# Side-chain recognition between a minibinder and EphG

EphG is an epoxide hydrolase from Actinomycetes. The sequence used here may represent one domain of the protein.

Target sequence: MADQISAAVQSPTGTVESFLGALQDQDFQIAENSLAQSLVYQNVGLPTIYGRNRAMKLFRSMEGRMGFEVKIHRIAADGASVLTERTDALTVGPLRLQFWVCGVFEVHDGRITLWRDYFDFFDMFKATVRGLVGVVVPSVRAKL

The starting design was an 83-residue minibinder: HDDDDDGDDEKQDKEDDEFVKKYIYTPAFIFITFNYIHFLTIASALIASGLISDSLKSLLRKLMPLADIIFLIAAEIYIKNVN

The two are predicted to dock like this:
């Protein structure tokens, strides 16, 4: 009802910020409503996920098992394309993996049609080492 | 989302479940294995080197079997969820 009316108004950057916030809050209804049915979801280096339903199945599978946190350092749009510089964190119990991400989104008709994230392999290695040490030495855990 | 075509929906849902499991667990296991191998290699080299204190050698020797246990648990989780 009110969500349908509100969704028609957001800017491309607003749509991306709302979507990432919804994933962090595990508001999967809001997250799903931000995505186009035709979504292409890419983590560079991994297989491409085609379609909103498969992507949402992945995101919903994390509920109760894994947390997601995001801090957006920079966000800018050029037409339908939105670029973000972020720090993301994945948490599983005491394990916290925090790493740099640059992401590209495309937003059409108020819905995300592309989400592609780029990661650095060495940064991921350092994040893994820090995460593992942080399991036994909590003061070492990264913070956003 | 109740579709009446049970056969096609059930097959697609199982394929999606298997895809999601592989998408999560395979890269995680590869990274865990990579880190495990490198830890054992570096720790063994440091212990053999004579460049580190006896207390650090003792710590590394205690951490190596812990790393073995963590790797075995990760392998069991991977096999259970991907196979």
């Amino acid at each position: 009802m009110a969500d349908q009316i509100s969704a028609a108004v957001q800017s491309p950057t607003g749509t991306v910020e709302s979507f990432l916030g919804a994933l962090q809050d595990q508001d999967f209804q809001i997250a799903e409503n931000s995505l186009a049915q035709s979504l292409v979801y890419q983590n560079v280096g991994l297989p491409t996920i085609y379609g909103r339903n498969r992507a949402m199945k992945l995101f919903r599978s994390m509920e109760g098992r894994m947390g997601f946190e995001v801090k957006i350092h920079r966000i800018a749009a050029d037409g339908a394309s939105v670029l973000t510089e972020r720090t993301d964190a994945l948490t599983v119990g005491p394990l916290r993996l925090q790493f740099w991400v640059c992401g590209v989104f495309e937003v059409h008709d108020g819905r995300i049609t592309l989400w592609r994230d780029y990661f650095d392999f060495f940064d991921m290695f350092k994040a893994t080492v820090r995460g593992l040490v942080g399991v036994v030495v909590p003061s070492v855990r990264a913070k956003l | 989302h109740d579709d009446d075509d049970d056969g096609d929906d059930e097959k697609q849902d199982k394929e999606d479940d298997e895809f999601v499991k592989k998408y999560i667990y395979t890269p995680a296991f590869i990274f865990i294995t990579f880190n495990y191998i490198h830890f054992l290699t570096i720790a063994s080299a440091l212990i053999a080197s004579g460049l580190i204190s006896d207390s650090l050698k003792s710590l590394l020797r205690k951490l190596m079997p812990l790393a073995d246990i963590i790797f075995l648990i990760a392998a069991e989780i991977y096999i259970k969820n991907v196979n």

The site on EphG included a loop (G45 to I49), a helical stretch bearing R54, K57 and L58, and a hydrophobic helical patch formed by F121, F122, M124, F125 and T128. Strand residues N43 and L97 also contributed. Every replacement below was made in the binder's first helix, and each design was compared with the running best. All structures and effects on binding were computed predictions, not measurements.

## Design 1: E10K/F19Y/S44T

The starting binder could not be placed reliably on EphG, so E10, F19 and S44 had no assignable partners. The replacements were predicted to improve binding, and this design became the running best. Y19 lay against target R54, while K10 and T44 made no consistent contact. An aromatic ring suits arginine's flat guanidinium group, but no single replacement could be credited.

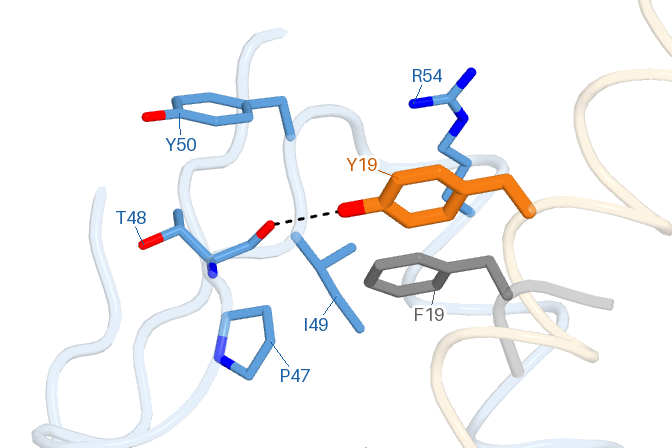
F19Y near target I49 and R54, with the old side chain gray, the new one orange and target residues blue. Throughout, dashed lines are the polar contacts of just the one model drawn; the discussion ignores those that don't recur across predictions.

## Design 2: F34Y/I42V

Binder F34 rested on target F121, and I42 on F122 and F125. Predicted binding was essentially unchanged, and design 1 remained the running best. Y34 still met F121, whereas the shorter V42 reached only F122. Both conservative changes appeared tolerable.

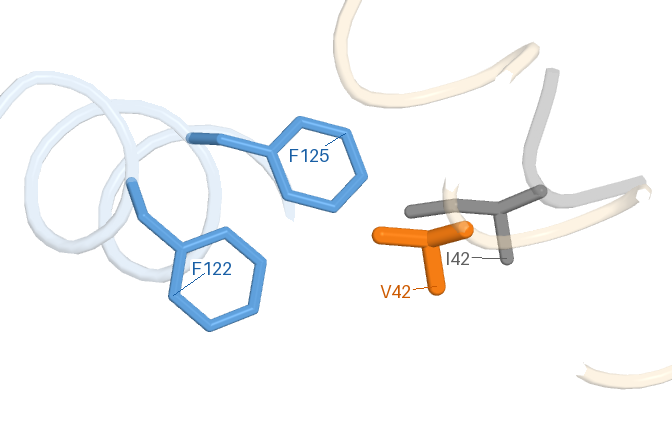
I42V beside target F122 and F125.

## Design 3: V20P/I42M

Binder V20 had no regular partner, while I42 touched target F122 and F125. The pair was predicted to impair binding severely and was discarded. No reliable pose remained. Proline lacks the amide hydrogen needed for helical hydrogen bonding and may have distorted the helix, although methionine could also have contributed.

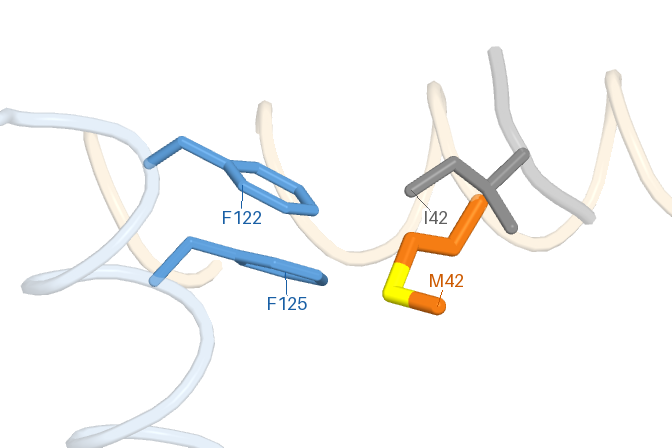
I42M laid onto the earlier pose, with target F122 and F125.

## Design 4: D17N/I24Q

Binder D17 made no lasting contact, and I24 lay against target L58. This design was predicted to impair binding and was set aside. Its placement became uncertain. Glutamine may have been too polar a neighbour for leucine, but the simultaneous loss of a negative charge clouded the interpretation.

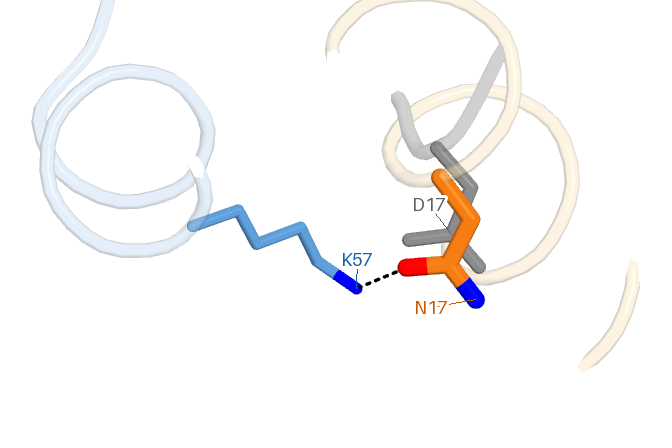
D17N near target K57.

## Design 5: V20Q/T26F/N35V

Binder V20 lacked a steady partner, and T26 touched target P47. N35 contacted target F125 and T128, hydrogen bonding to the latter. Predicted binding was greatly impaired, so design 1 stood. The complex had no dependable arrangement. Valine's side chain could not supply the hydrogen bond, and phenylalanine may have crowded the loop, but the effects were inseparable.

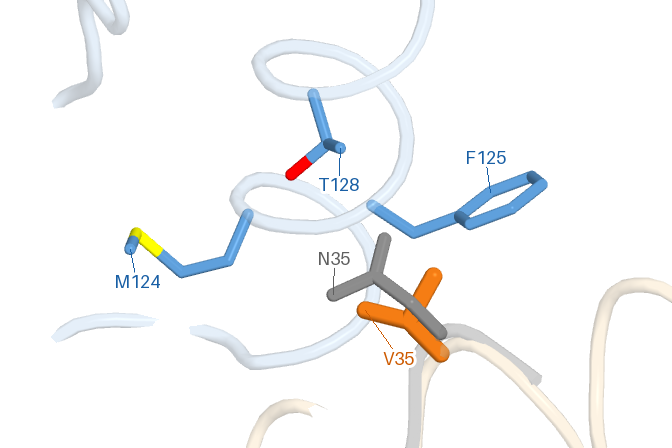
N35V laid onto the earlier pose, with target M124, F125 and T128.

## Design 6: Q12R/N35I

Binder Q12 had no consistent contact, whereas N35 sat against target F125 and hydrogen bonded to T128. These replacements were predicted to impair binding sharply and were dropped. Again the binder could not be positioned with confidence. A second failure with a nonpolar residue at 35 suggested that the hydrogen bond mattered, though R12 was not tested separately.

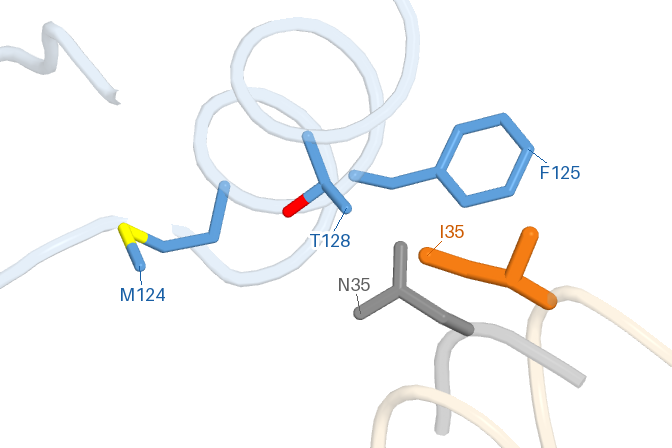
N35I beside target M124, F125 and T128.

## Design 7: D17N/Y19F/Y23L

Binder D17 had no stable partner, Y19 touched target R54, and Y23 covered P47 and I49. The combination was predicted to impair binding and was not retained. The pose was left undefined. Leucine may have covered the loop less well than tyrosine's broad ring, although D17N had also appeared in the unfavorable design 4.

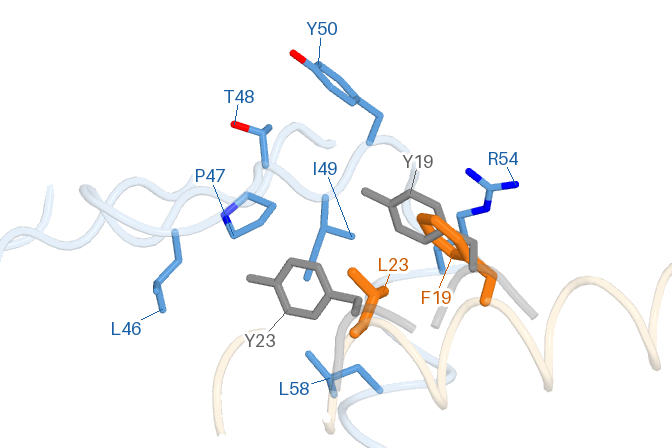
Y23L and Y19F near target P47, I49, R54 and L58.

## Design 8: Y19E/H38G

Binder Y19 leaned on target R54, and H38 on F122 and F125. A large impairment of binding was predicted, leaving design 1 in place. No trustworthy pose emerged. Although glutamate can pair with arginine, both replacements removed rings from the interface, and glycine may also have loosened the helix.

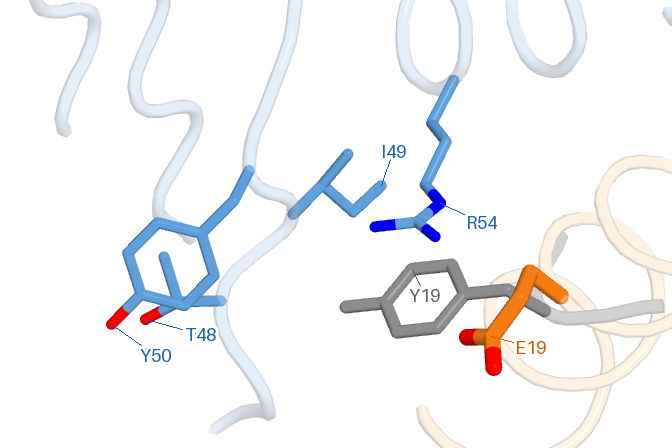
Y19E near target I49 and R54.

## Design 9: D16M

Binder D16 only grazed target K57. This single replacement was predicted to impair binding strongly and was rejected. The binder lost its defined position, a larger effect than so faint a contact explained. A long, nonpolar side chain may have been ill suited to the neighbourhood of the target's positive R54 and K57.

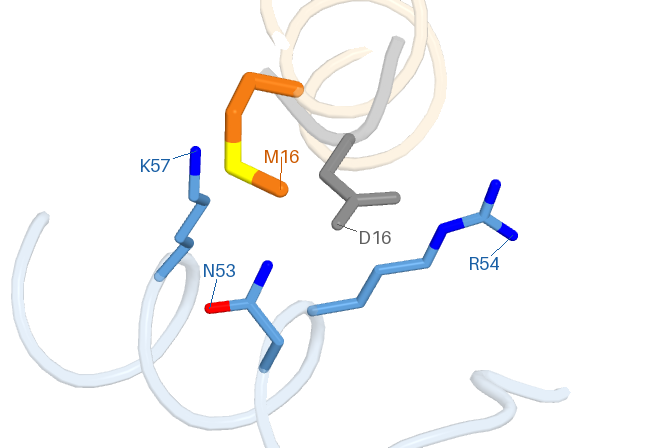
D16M laid onto the earlier pose, with target N53, R54 and K57.

## Design 10: F31N/N35D

Binder F31 lay across target M124 and T128, and N35 contacted F125 and hydrogen bonded to T128. Together the replacements were predicted to impair binding greatly, and neither was kept. The model no longer placed the binder reliably. Exchanging phenylalanine for a small amide probably sacrificed hydrophobic contact, though this design alone could not exclude a cost from D35.

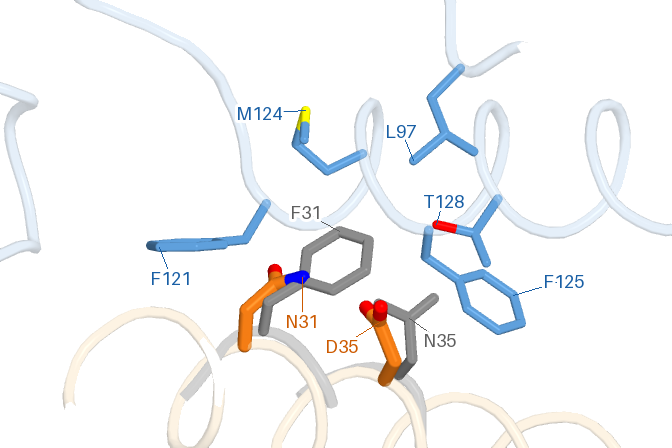
F31N and N35D laid onto the earlier pose, with target M124, F125 and T128.

## Design 11: Y19F/F34N

Binder Y19 touched target R54, and F34 touched F121. The pair was predicted to improve binding greatly and became the running best.

F19, the starting residue restored, now contacted target R54, K57 and L58. N34 stayed against F121 and hydrogen bonded to its backbone. Elsewhere, binder Y23 reached R54 and F31 reached L97. The amide plausibly helped fix the helix in position through a bond that phenylalanine's ring could not form, but neither replacement was isolated.

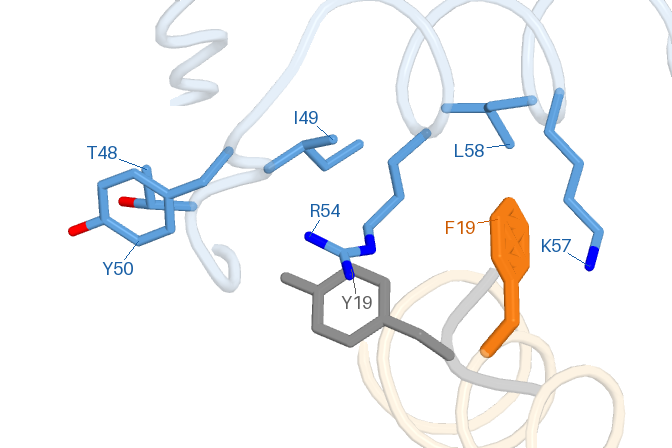
Y19F beside target R54, K57 and L58.

## Design 12: I24Q

Binder I24 now made only a light contact with target L58. Its replacement was predicted to impair binding severely, so design 11 remained the running best.

Q24 touched L58 and hydrogen bonded to target S61, but the pose shifted. Binder F19 left K57 and L58 for I49, and the D16 salt bridge moved from K57 to R54. The new hydrogen bond apparently did not compensate for losing a nonpolar side chain here, consistent with design 4.

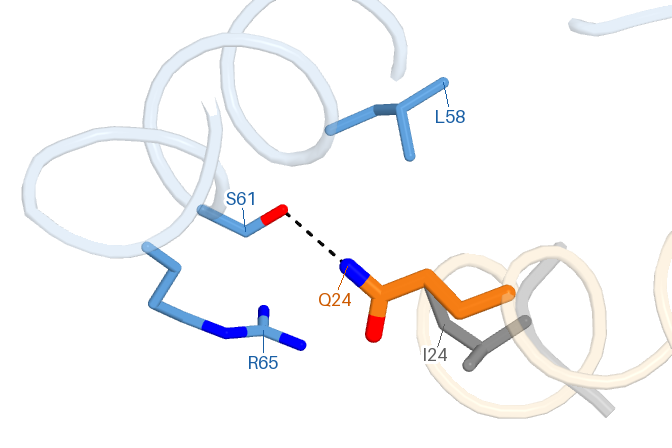
I24Q beside target L58 and S61.

## Design 13: D16S/I30T/N35D

Binder D16 formed a salt bridge with target K57, I30 touched L46 and F121, and N35 met F125 and hydrogen bonded to T128. Little change in binding was predicted, and the replacements were not adopted.

S16 merely brushed K57, while T30 and D35 preserved their predecessors' contacts, including the hydrogen bond. Binder Y23 and F31 exchanged some partners. Aspartate thus seemed an adequate substitute at 35, making F31N the likelier cause of the loss in design 10.

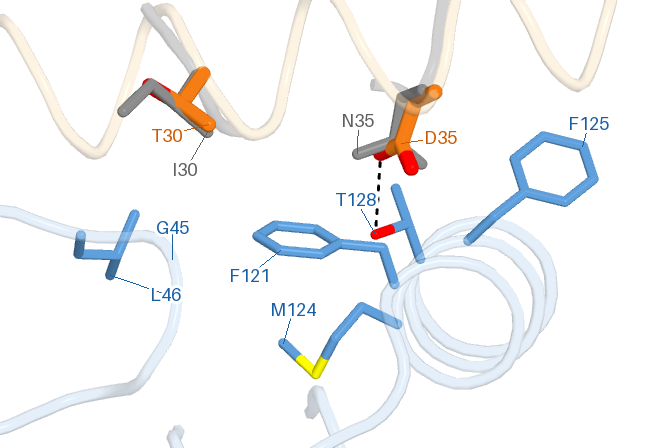
I30T and N35D near target L46, F121, F125 and T128.

## Design 14: F39V

Binder F39 rested against target F125. Valine was predicted to impair binding and was not carried forward. It still touched F125, and binder H38 gained F121, but the hydrogen bonds from N34 and N35 disappeared, as did the contact between F31 and target L97. The larger ring may have held this part of the helix in a position that supported those interactions.

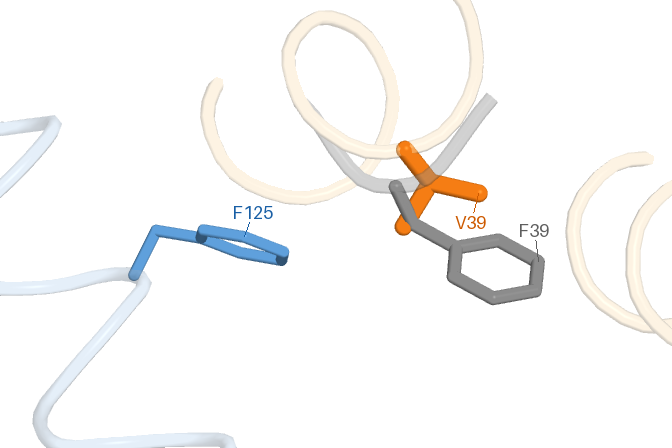
F39V beside target F125.

## Design 15: F19V/I24L/N35T

Binder F19 spanned target R54, K57 and L58, I24 skimmed L58, and N35 touched F125 and bonded to T128. Predicted binding was much impaired, and design 11 stood.

In the shifted pose, L24 met L58, but V19 retained only R54 and T35 only F125. New salt bridges from binder D16 and D17 did not rescue the design. The missing ring and lost hydrogen bond were both plausible causes.

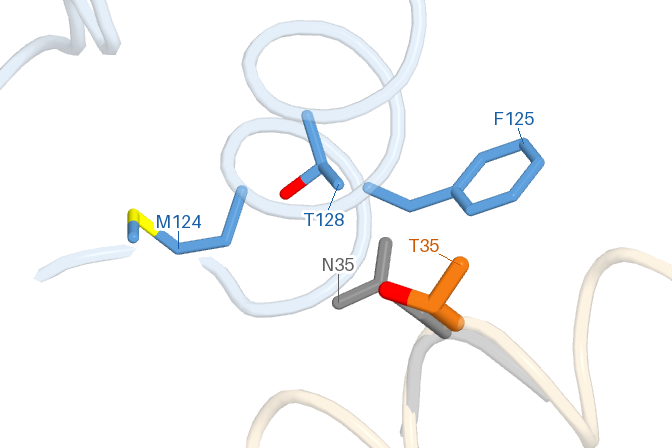
N35T beside target M124, F125 and T128.

## Design 16: Q12W/H38R

Binder Q12 had no persistent partner, while H38 nestled against target F122 and F125. These changes were predicted to impair binding heavily and were discarded. No convincing pose survived. A long, charged arginine may have fitted the aromatic patch poorly, although tryptophan's share remained unknown.

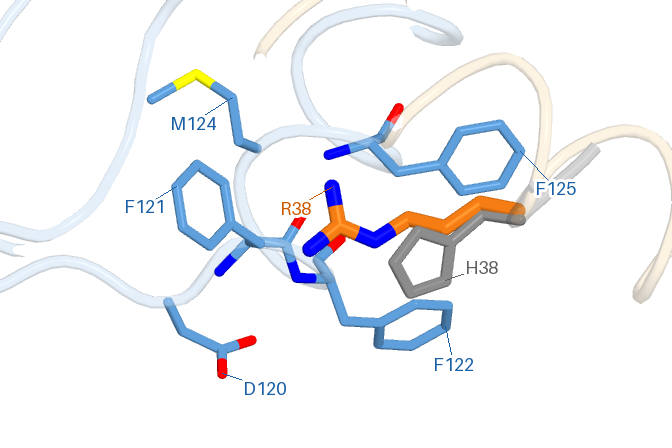
H38R laid onto the earlier pose, with target F121, F122 and F125.

## Design 17: F39Y

Binder F39 contacted target F125. Tyrosine was predicted to leave binding about the same, and the running best did not change. Y39 kept the contact. Together with the valine result, this suggested that a large ring mattered while an added hydroxyl made little difference.

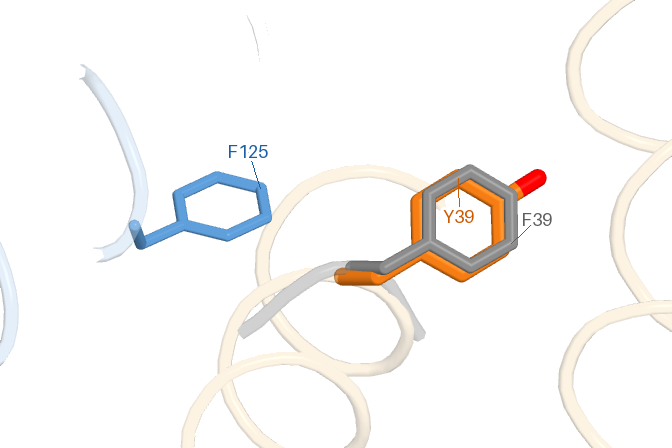
F39Y beside target F125.

## Design 18: D16T

Binder D16 was paired with target K57 in a salt bridge. The replacement had no appreciable predicted effect on binding and was not kept. T16 scarcely reached K57, binder H38 gained target F121, and N34 lost its hydrogen bond to the F121 backbone. Neither lost interaction seemed indispensable. As in design 13, a small polar residue sufficed at 16, where methionine had failed in an earlier background.

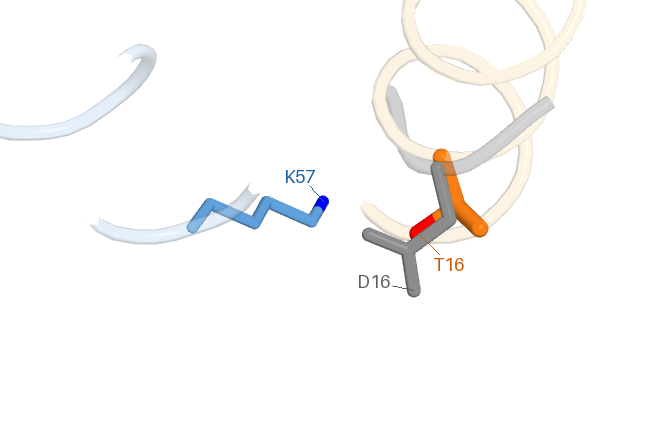
D16T near target K57.

## Design 19: P27S

Binder P27 sat against target L46. Serine was predicted to improve binding greatly, and this design became the running best.

S27 kept the L46 contact, and the changes appeared farther along the helix. Binder D13 gained a salt bridge with target K57, D16 switched its bridge from K57 to R54, and F19 released K57 and L58. Removing a mid-helix proline probably allowed more regular backbone hydrogen bonding and a better fit along the site. Design 12 had shown similar D16 and F19 movements with the opposite outcome, so those alone did not explain the gain.

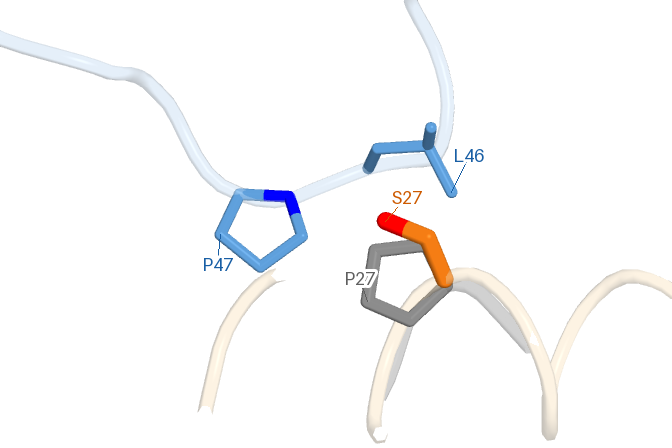
P27S beside target L46 and P47.

## What EphG favored in a binder

Design 19 was the best overall, with a confidently modelled interface and far better predicted binding than the start. It carried E10K/P27S/F34N/S44T, position 19 having returned to phenylalanine.

Final sequence: HDDDDDGDDKKQDKEDDEFVKKYIYTSAFIFITNNYIHFLTIATALIASGLISDSLKSLLRKLMPLADIIFLIAAEIYIKNVN

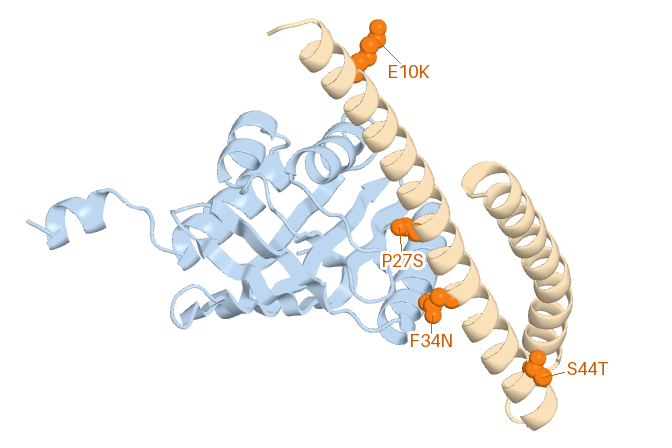
The final complex, with the target pale blue, the binder pale orange and side chains that differ from the start shown as orange spheres.

The predictions favored one long helix whose chemistry followed the target's surface. At the charged end, binder D13, D16 and D17 paired with target R54 and K57, although small polar residues had been tolerated at 16. Next came nonpolar and aromatic contacts: binder F19 against I49 and R54, V20 and I24 against L58, and Y23 across P47, I49 and L58, with a hydrogen bond to N43. The target's L46 and P47 accommodated modestly sized residues at binder positions 26, 27 and 30.

At the hydrophobic patch, the favored arrangement placed binder F31 against L97, M124 and T128, with H38, phenylalanine or tyrosine at 39, and isoleucine or valine at 42 covering the target's phenylalanines. Between these sat short polar side chains: N34 at the F121 backbone, and asparagine or aspartate at 35 bonding to T128.

Single replacements argued most clearly against proline at 27, methionine at 16, glutamine at 24 and valine at 39. Combined replacements suggested, less certainly, avoiding proline at 20, the loss of rings at 19, 23, 31 or 38, and side chains at 35 that gave up the hydrogen bond to T128.